The target was an RNA-binding protein from Bacilli, possibly a single domain of it: MKSGQKIIELRLYDERRQTITIGDYIVFYLLNDKRKKLTTEVVCLHIFDDFSQLYESLDLLKCGYTLDDIETARPEEMERYYPPEQIRKYGALGIELRLLHG

The starting binder was an antibody Fv: VH: EVQLVESGGGLVQPGGSLRLSCAASGFTIRHLSMHWVRQAPGKGLEWVAATYRGGDSTTYADSVKGRFTISADTSKNTAYLQMNSLRAEDTAVYYCARISRTDPNSLAYWGQGTLVTVSS VL: DIQMTQSPSSLSASVGDRVTITCRASQSIRNRLAWYQQKPGKAPKLLIYSASYLQSGVPSRFSGSRSGTDFTLTISSLQPEDFATYYCQQAQGPWTFGQGTKVEIK

Co-folded model of the target and the binder:
Amino acid sequence: MKSGQKIIELRLYDERRQTITIGDYIVFYLLNDKRKKLTTEVVCLHIFDDFSQLYESLDLLKCGYTLDDIETARPEEMERYYPPEQIRKYGALGIELRLLHG
Amino acid sequence: EVQLVESGGGLVQPGGSLRLSCAASGFTIRHLSMHWVRQAPGKGLEWVAATYRGGDSTTYADSVKGRFTISADTSKNTAYLQMNSLRAEDTAVYYCARISRTDPNSLAYWGQGTLVTVSS
Amino acid sequence: DIQMTQSPSSLSASVGDRVTITCRASQSIRNRLAWYQQKPGKAPKLLIYSASYLQSGVPSRFSGSRSGTDFTLTISSLQPEDFATYYCQQAQGPWTFGQGTKVEIK
């Protein structure tokens, strides 16, 4: 991931995520070395009722899909990560991030 | 296609009660917080109350705590403001409003308001 | 509560003028600030969110900026439809609005 690159992280809009604001920094640590980190800035939030609405609205190429698989991408794929009842309870969130440095 | 329609305003005596309704369409109130904002005649805007996650959490301005109750009925997609122990200074146009999908800290959609007059 | 002090309370301007309205927060609110426009008899309309982001459908002559706890709404070239009252609103604590700035025809 290059500095300045924008990506969209997909999450439930749960209580924890409801505290996120544009301009916040989110730091990701690599699993194999906690000294290695990615610092990102929140540049946009996208609140939806479910992932179906999210998939209709966002650029899926920024969400981790490729040109090869985007035509078969389906919102039900998020149910591998989130039970449907939690999606109904919390809704879906796209967190648009800009990579600052590694 | 997003619409917010307030109702329930009217004339009420001091000490009385009134319930306002905000019927929402084009979205579910479960995931987007709903707010009440009022404006006394000739005055500025005053935030009154918010309900989050279809009623799971609520917050109030100090001026209305203990007298007003915000609630939501997700099955009817409607928010409510129960106003008790009304005072003359509660006279205002009451707007319901919904946050932006891109920013939970601002109000992107507003109803046209309903007038509450508290006078003896 | 967090107070928002808006200045000026009113101003007179001509079409084409650059107009600047300021809000000062009584404590840090990060970028949790919005600007609204309200015309008589109408509901407020969101202009700017998160201090500097332009709401969809709002003309690009409107802009917002932040310096610490000072926030500025700028209209780069005032148009006839911009004569209105403007409010800021913070969302760091229990929500509060500034008292408003009325922009009138000179």
């Amino acid at each position: 991931m290059k500095s300045g690159q924008k990506i969209i992280e997909l999450r439930l809009y749960d209580e924890r995520r409801q505290t996120i604001t544009i301009g916040d920094y989110i730091v990701f640590y690599l699993l194999n070395d906690k000294r290695k980190k990615l610092t990102t800035e929140v540049v946009c939030l996208h609140i939806f009722d479910d992932f179906s609405q999210l998939y209709e609205s966002l650029d899926l190429l920024k969400c981790g899909y490729t040109l090869d698989d985007i035509e078969t991408a389906r919102p039900e794929e998020m149910e591998r990560y989130y039970p449907p009842e939690q999606i109904r309870k919390y809704g879906a969130l796209g967190i648009e991030l800009r990579l600052l440095h590694g | 296609e997003v619409q917010l329609v307030e109702s329930g305003g009217g004339l009420v005596q001091p000490g009385g009660s009134l319930r306002l309704s905000c019927a929402a369409s084009g979205f579910t109130i479960r995931h987007l917080s709903m707010h009440w904002v009022r404006q006394a005649p000739g005055k500025g805007l005053e935030w009154v109350a918010a309900t989050y996650r279809g009623g799971d959490s609520t917050t109030y301005a100090d001026s209305v705590k203990g007298r007003f109750t915000i609630s939501a009925d997700t099955s009817k997609n409607t928010a409510y403001l129960q106003m008790n122990s009304l005072r003359a200074e509660d006279t205002a146009v009451y707007y319901c409003a919904r946050i932006s999908r891109t920013d939970p800290n601002s109000l992107a959609y507003w109803g046209q308001g309903t007038l509450v007059t508290v006078s003896s | 509560d967090i107070q928002m002090t808006q200045s000026p309370s009113s101003l007179s301007a001509s079409v084409g003028d650059r107009v600047t309205i300021t809000c000062r927060a009584s404590q840090s609110i990060r970028n949790r600030l919005a600007w609204y426009q309200q015309k008589p008899g109408k509901a407020p309309k969101l202009l700017i969110y998160s201090a500097s982001y332009l709401q969809s459908g709002v003309p690009s002559r409107f802009s917002g900026s932040r310096s610490g706890t000072d926030f500025t709404l700028t209209i780069s070239s005032l148009q006839p439809e911009d004569f209105a009252t403007y409010y800021c609103q913070q969302a760091q604590g229990p929500w509060t609005f500034g008292q408003g700035t009325k922009v009138e025809i000179k």

The site centred on the target's V43–F48 strand and the adjoining D49. It was flanked by I20–D24 and by helical residues including E15, Q18 and I87–Y90. Antibody residues are marked HC (heavy chain) or LC (light chain) and numbered sequentially along each chain; unmarked residues are the target's. All structures and outcomes were model predictions, and experiments might show otherwise.

The first candidate combined HC R101→S and HC N105→T in CDR-H3. The arginine had hydrogen-bonded to the I47 backbone and Q53 and formed a salt bridge with D49, while the asparagine had bonded to T21. Predicted affinity fell far below that of the starting design. No reliable pose emerged. Shorter side chains may have missed these partners, but neither substitution was isolated.

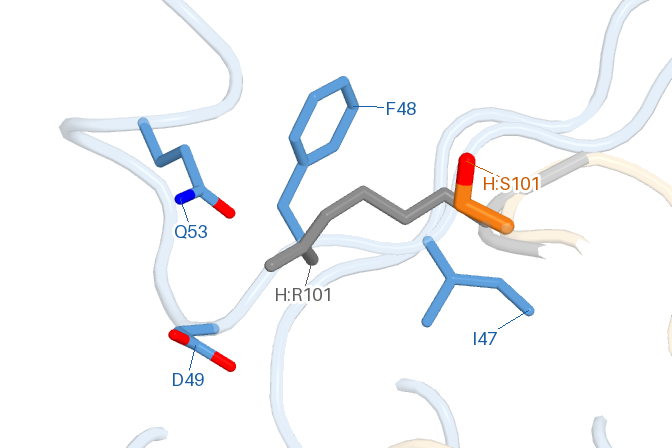
HC R101→S with target I47, F48, D49 and Q53; in close-ups, the old side chain is gray, the new one orange and the target blue. Only one of the repeated predictions is pictured each time, with dashes for its possible hydrogen bonds; the discussion ignores those that don't recur across predictions.

LC Y49→F altered a framework tyrosine that lay against I22. The computed verdict was essentially unchanged binding. Phenylalanine kept the contact, suggesting that the ring served without its hydroxyl. The starting design remained the running best.

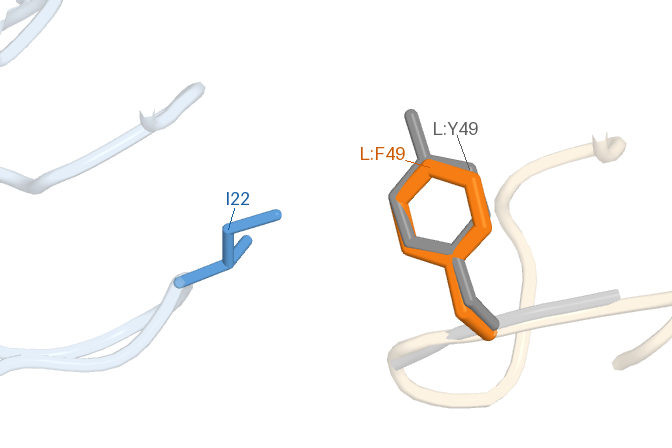
LC Y49→F beside target I22.

HC H31→R replaced a CDR-H1 histidine that nestled against D49, Y90 and G91 and hydrogen-bonded to D49 and the backbone of R88 and G91. According to the prediction, the variant bound worse than the running best. Its placement was uncertain; a long, flexible arginine probably could not reproduce the compact ring's bonding geometry.

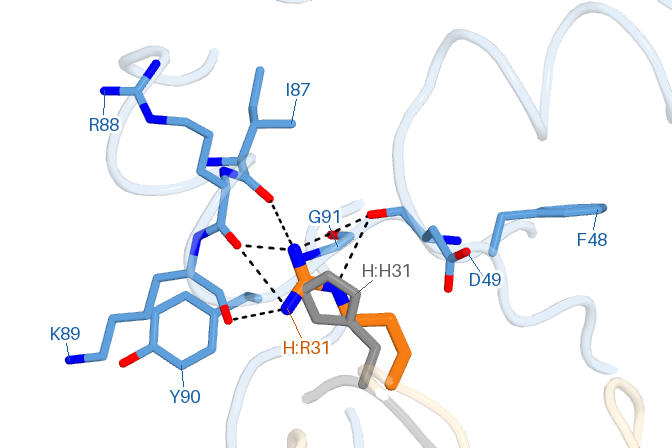
HC H31→R with target F48, D49 and I87–G91.

HC R53→K changed a CDR-H2 arginine that rested on E15 and Q18 and bonded to Q18. Affinity seemed lower in the model. Lysine lay against Y90 instead, and both HC T28 and HC R101 lost interactions with D49. Positive charge alone was apparently insufficient.

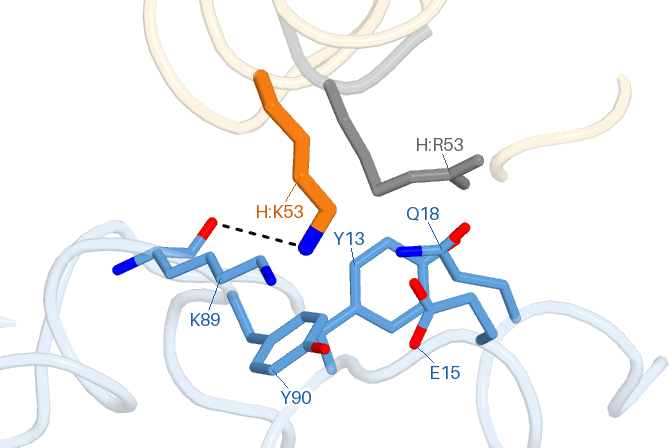
HC R53→K with target E15, Q18 and Y90.

The next candidate paired HC L32→F, at a CDR-H1 leucine touching I47, with HC R53→G, at the arginine facing E15 and Q18. The modelled verdict was greatly reduced binding. No dependable pose was found. Glycine offered Q18 no side chain, but the pairing left the cause open.

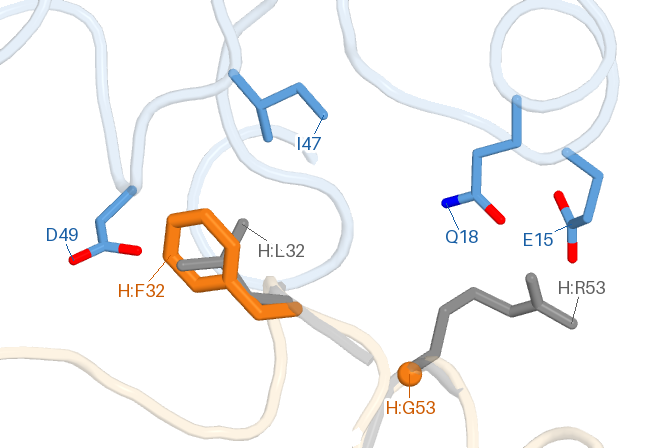
HC R53→G and HC L32→F, laid onto the earlier pose, with target E15, Q18, I47 and D49.

HC R53→T revisited that arginine, together with LC S50→Y at a CDR-L2 serine touching I22. The variant was predicted to bind much like the running best and was not adopted. Threonine bonded to Q18 and touched Y90, while tyrosine covered I22 and G23. Salt bridges appeared from HC D56 to K89 and from LC R32 to D24, though LC R32 released T19. Gains and losses may have cancelled.

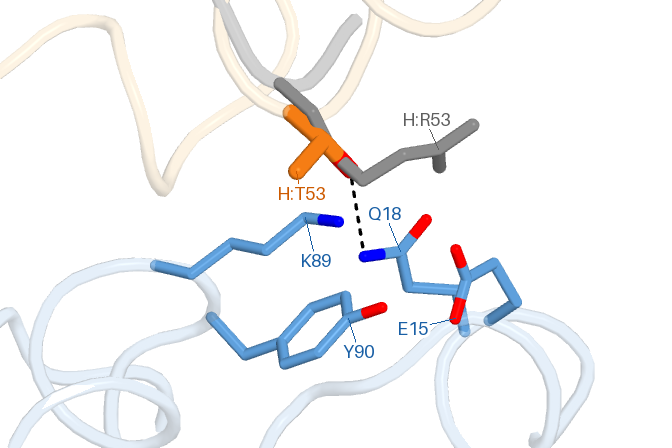
HC R53→T with target E15, Q18, K89 and Y90.

HC S100→N and HC T102→P changed CDR-H3 residues that only grazed the target, the serine at I47 and the threonine at I22, L45 and H46. Computed affinity was far lower. The complex could not be placed with confidence. Proline restricts the backbone and might have distorted the loop, although the asparagine could also have contributed.

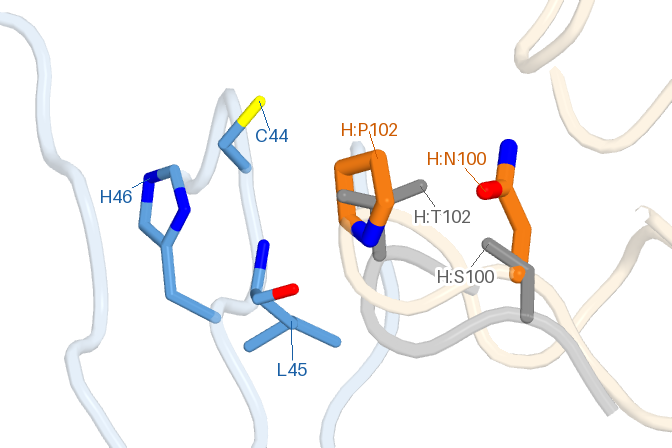
HC T102→P and HC S100→N near target C44, L45 and H46.

HC R53→S, at the partner of E15 and Q18, came with HC S100→D, at the serine brushing I47. The predicted verdict was much weaker binding. Again no firm pose resulted. Since the similarly small threonine had been tolerated at HC 53 in another pairing, suspicion fell partly on the new negative charge at HC 100.

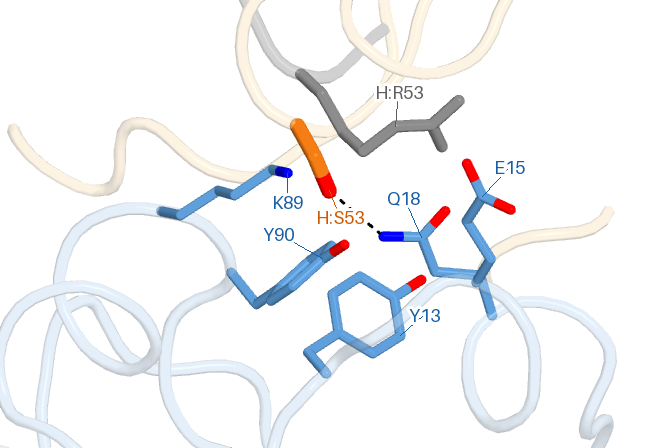
HC R53→S with target E15, Q18, K89 and Y90.

LC Y53→N replaced a CDR-L2 tyrosine that leaned on I22 and bonded to the V43 backbone. According to the prediction, binding was about the same, and the running best stood. Asparagine scarcely reached either residue, so those contacts probably contributed little.

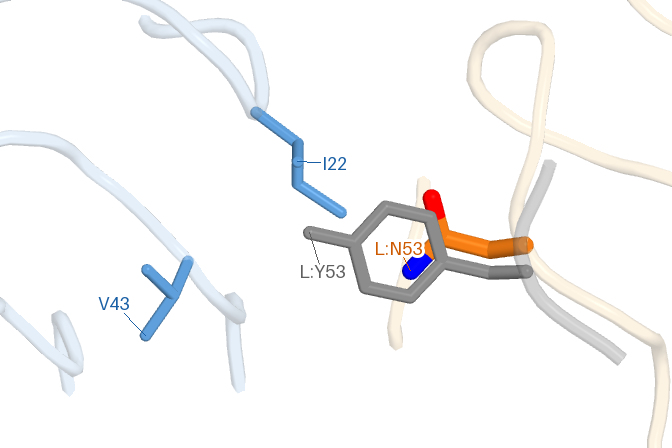
LC Y53→N beside target I22 and V43.

LC R32→F changed a CDR-L1 arginine that lay on T21 and bonded to it and to the T19 backbone. Affinity appeared far lower in the model. No convincing pose remained; a rigid, nonpolar ring plausibly suited this polar patch poorly.

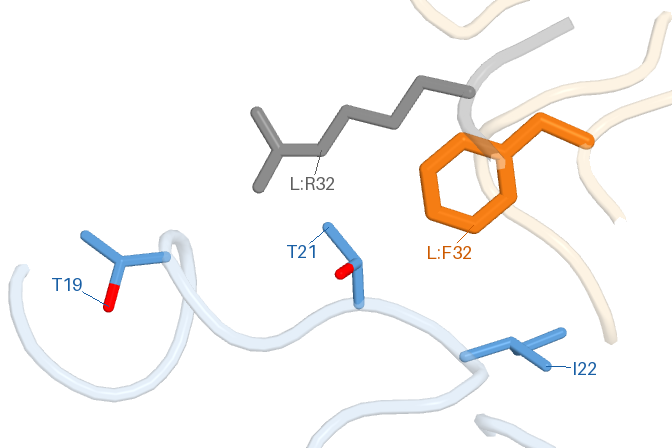
LC R32→F with target T19, T21 and I22.

HC Y52→G in CDR-H2 and LC A91→G in CDR-L3 altered residues with no persistent target contact. The computed verdict was sharply reduced binding. The pose was unresolved, and direct contacts offered no explanation. The glycines may have removed support for the binding loops.

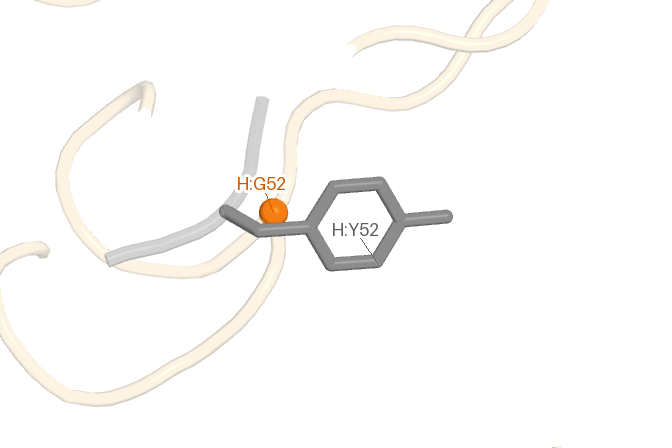
HC Y52→G, with no target residue close enough to be drawn.

LC R32→Y returned to the arginine bonded to T19 and T21. The variant was predicted to bind far worse than the running best. Like the phenylalanine variant, it lacked a trustworthy pose, so a hydroxyl apparently did not make up for the ring's bulk or the lost charge.

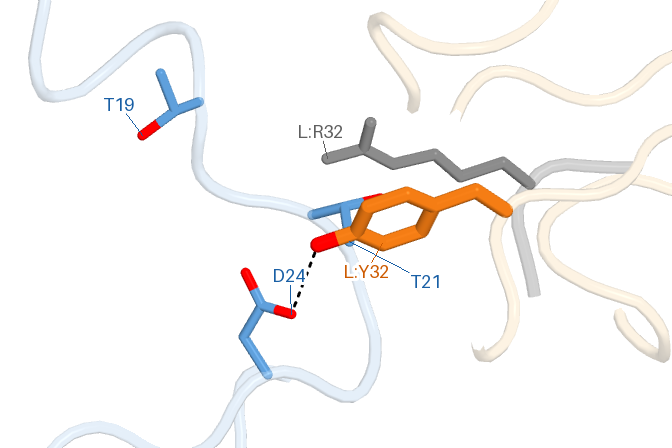
LC R32→Y with target T19, T21 and D24.

HC T102→N, at the threonine skimming I22, L45 and H46, was combined with LC R32→K, at that same arginine. Modelled affinity was higher, and this candidate became the running best. Asparagine rested on C44 and bonded to H46 and the L45 backbone, as an amide can along an exposed strand edge. Lysine stayed against T21 without the arginine's hydrogen bonds, and HC R101 lost its salt bridge to D49. The new strand contacts were a plausible source of the gain, but neither substitution was tested alone.

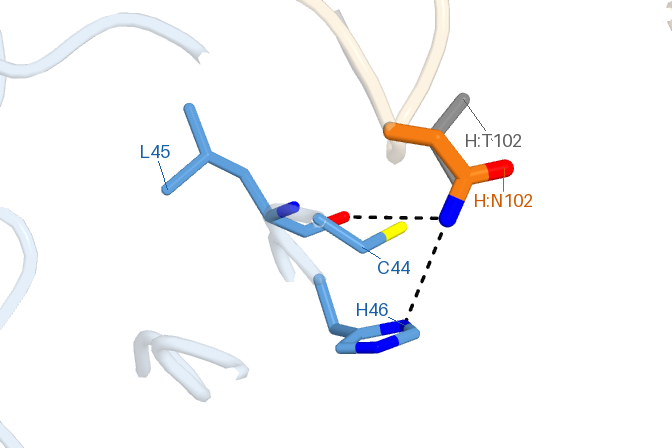
HC T102→N with target C44, L45 and H46.

HC L32→F was then made by itself, replacing the leucine on I47. The predicted verdict was improved binding, and the substitution was carried forward. Phenylalanine reached both I47 and F48, probably covering this hydrophobic patch more fully. HC R101 also met F48, and HC T28 traded packing on D49 for a backbone hydrogen bond, while the bonds from HC H31 to K89 and HC N102 to H46 lapsed. The earlier loss with this substitution therefore probably reflected HC R53→G, although the background had also changed.

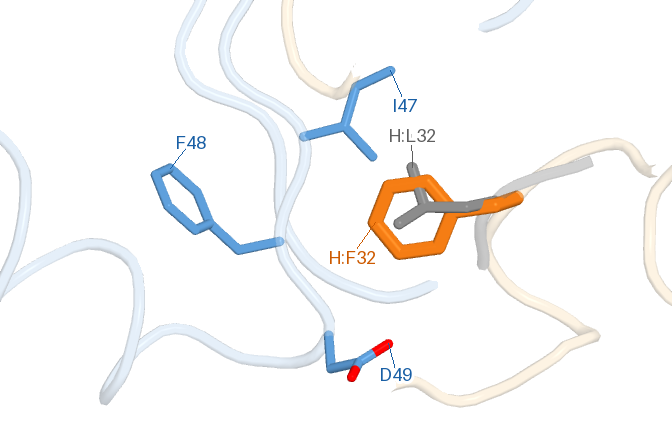
HC L32→F with target I47, F48 and D49.

HC F27→I and HC T28→P changed a CDR-H1 phenylalanine that brushed D49 and the threonine whose backbone bonded to it. According to the prediction, binding was far worse than in the running best. Isoleucine made no lasting contact, and proline, which has no backbone NH, merely rested on D49. HC H31 regained its bond to K89, but HC R30, HC F32 and HC R53 lost packing on K89, F48 and E15, respectively. Either substitution might have shifted the loop.

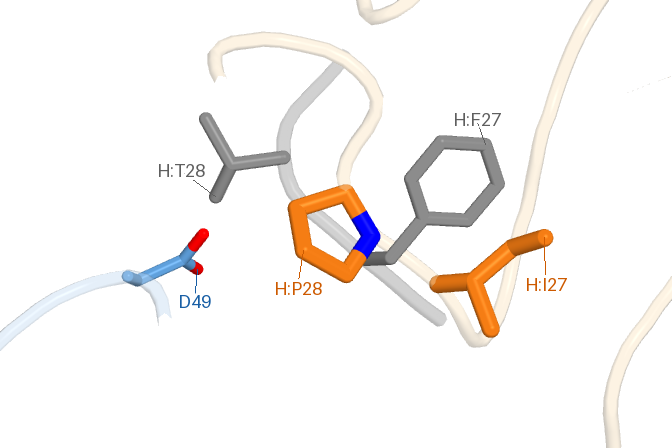
HC T28→P and HC F27→I beside target D49, with the old binder laid onto the new pose.

HC R30→L replaced a CDR-H1 arginine that bonded to the K89 backbone while lying close to that residue's positive charge. It came with HC R101→K, at the arginine bonded to I47 and touching F48. Predicted affinity seemed about the same, and neither was kept. Leucine still touched K89, HC H31 bonded to the K89 backbone, and the new lysine retained only the main-chain bond to I47. Relief of charge repulsion may have offset the lost contacts.

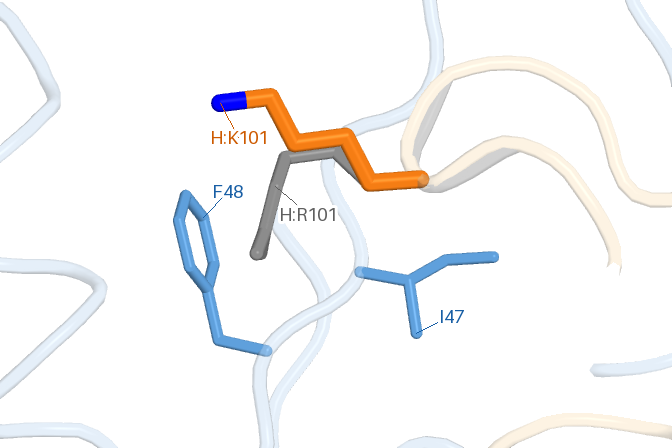
HC R101→K beside target I47 and F48.

HC F32→W enlarged the ring lying on I47 and F48. The modelled verdict was greatly reduced binding. Tryptophan kept I47 and bonded to D49 but left F48, and HC R53 lost E15. The indole was probably too large to sit where phenylalanine had.

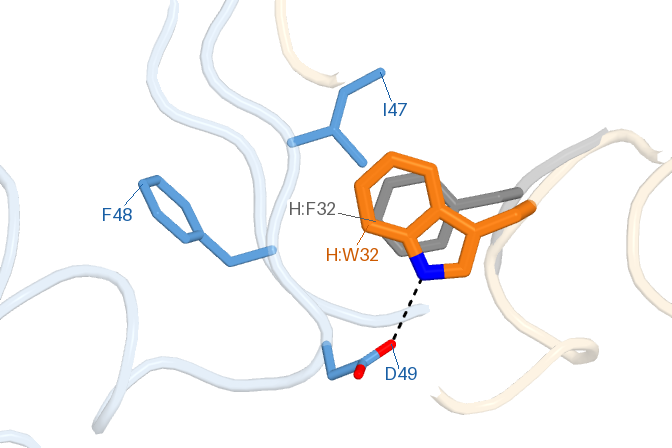
HC F32→W with target I47, F48 and D49.

The best design overall carried HC L32→F, HC T102→N and LC R32→K. It was predicted to bind far better than the start, with a moderately confident interface: VH: EVQLVESGGGLVQPGGSLRLSCAASGFTIRHFSMHWVRQAPGKGLEWVAATYRGGDSTTYADSVKGRFTISADTSKNTAYLQMNSLRAEDTAVYYCARISRNDPNSLAYWGQGTLVTVSS VL: DIQMTQSPSSLSASVGDRVTITCRASQSIRNKLAWYQQKPGKAPKLLIYSASYLQSGVPSRFSGSRSGTDFTLTISSLQPEDFATYYCQQAQGPWTFGQGTKVEIK

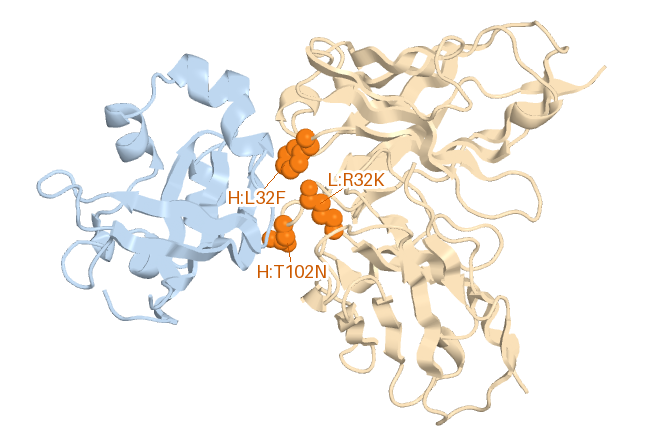
The final complex, with the target pale blue, the binder pale orange and the side chains that differ from the start as orange spheres.

The predictions favored a binder that held the target's central strand through both packing and backbone hydrogen bonds. I47 and F48 were best covered by phenylalanine at HC 32, with leucine less effective and tryptophan much poorer. Along the strand, the favored arrangement had a long basic residue at HC 101 bonding through its main chain to I47, and asparagine at HC 102 bonding to L45. On the flanks, the model preferred histidine over arginine at HC 31, between D49 and R88–G91; a residue at HC 53 that kept the bond to Q18; and a flexible basic side chain at LC 32, against T21. LC 49, 50 and 53, around I22, tolerated the changes tried. Aromatic rings at LC 32 were strongly disfavored, as were the paired substitutions that put glycine or proline into the loops or altered HC S100, even where the original residues had little direct contact with the target.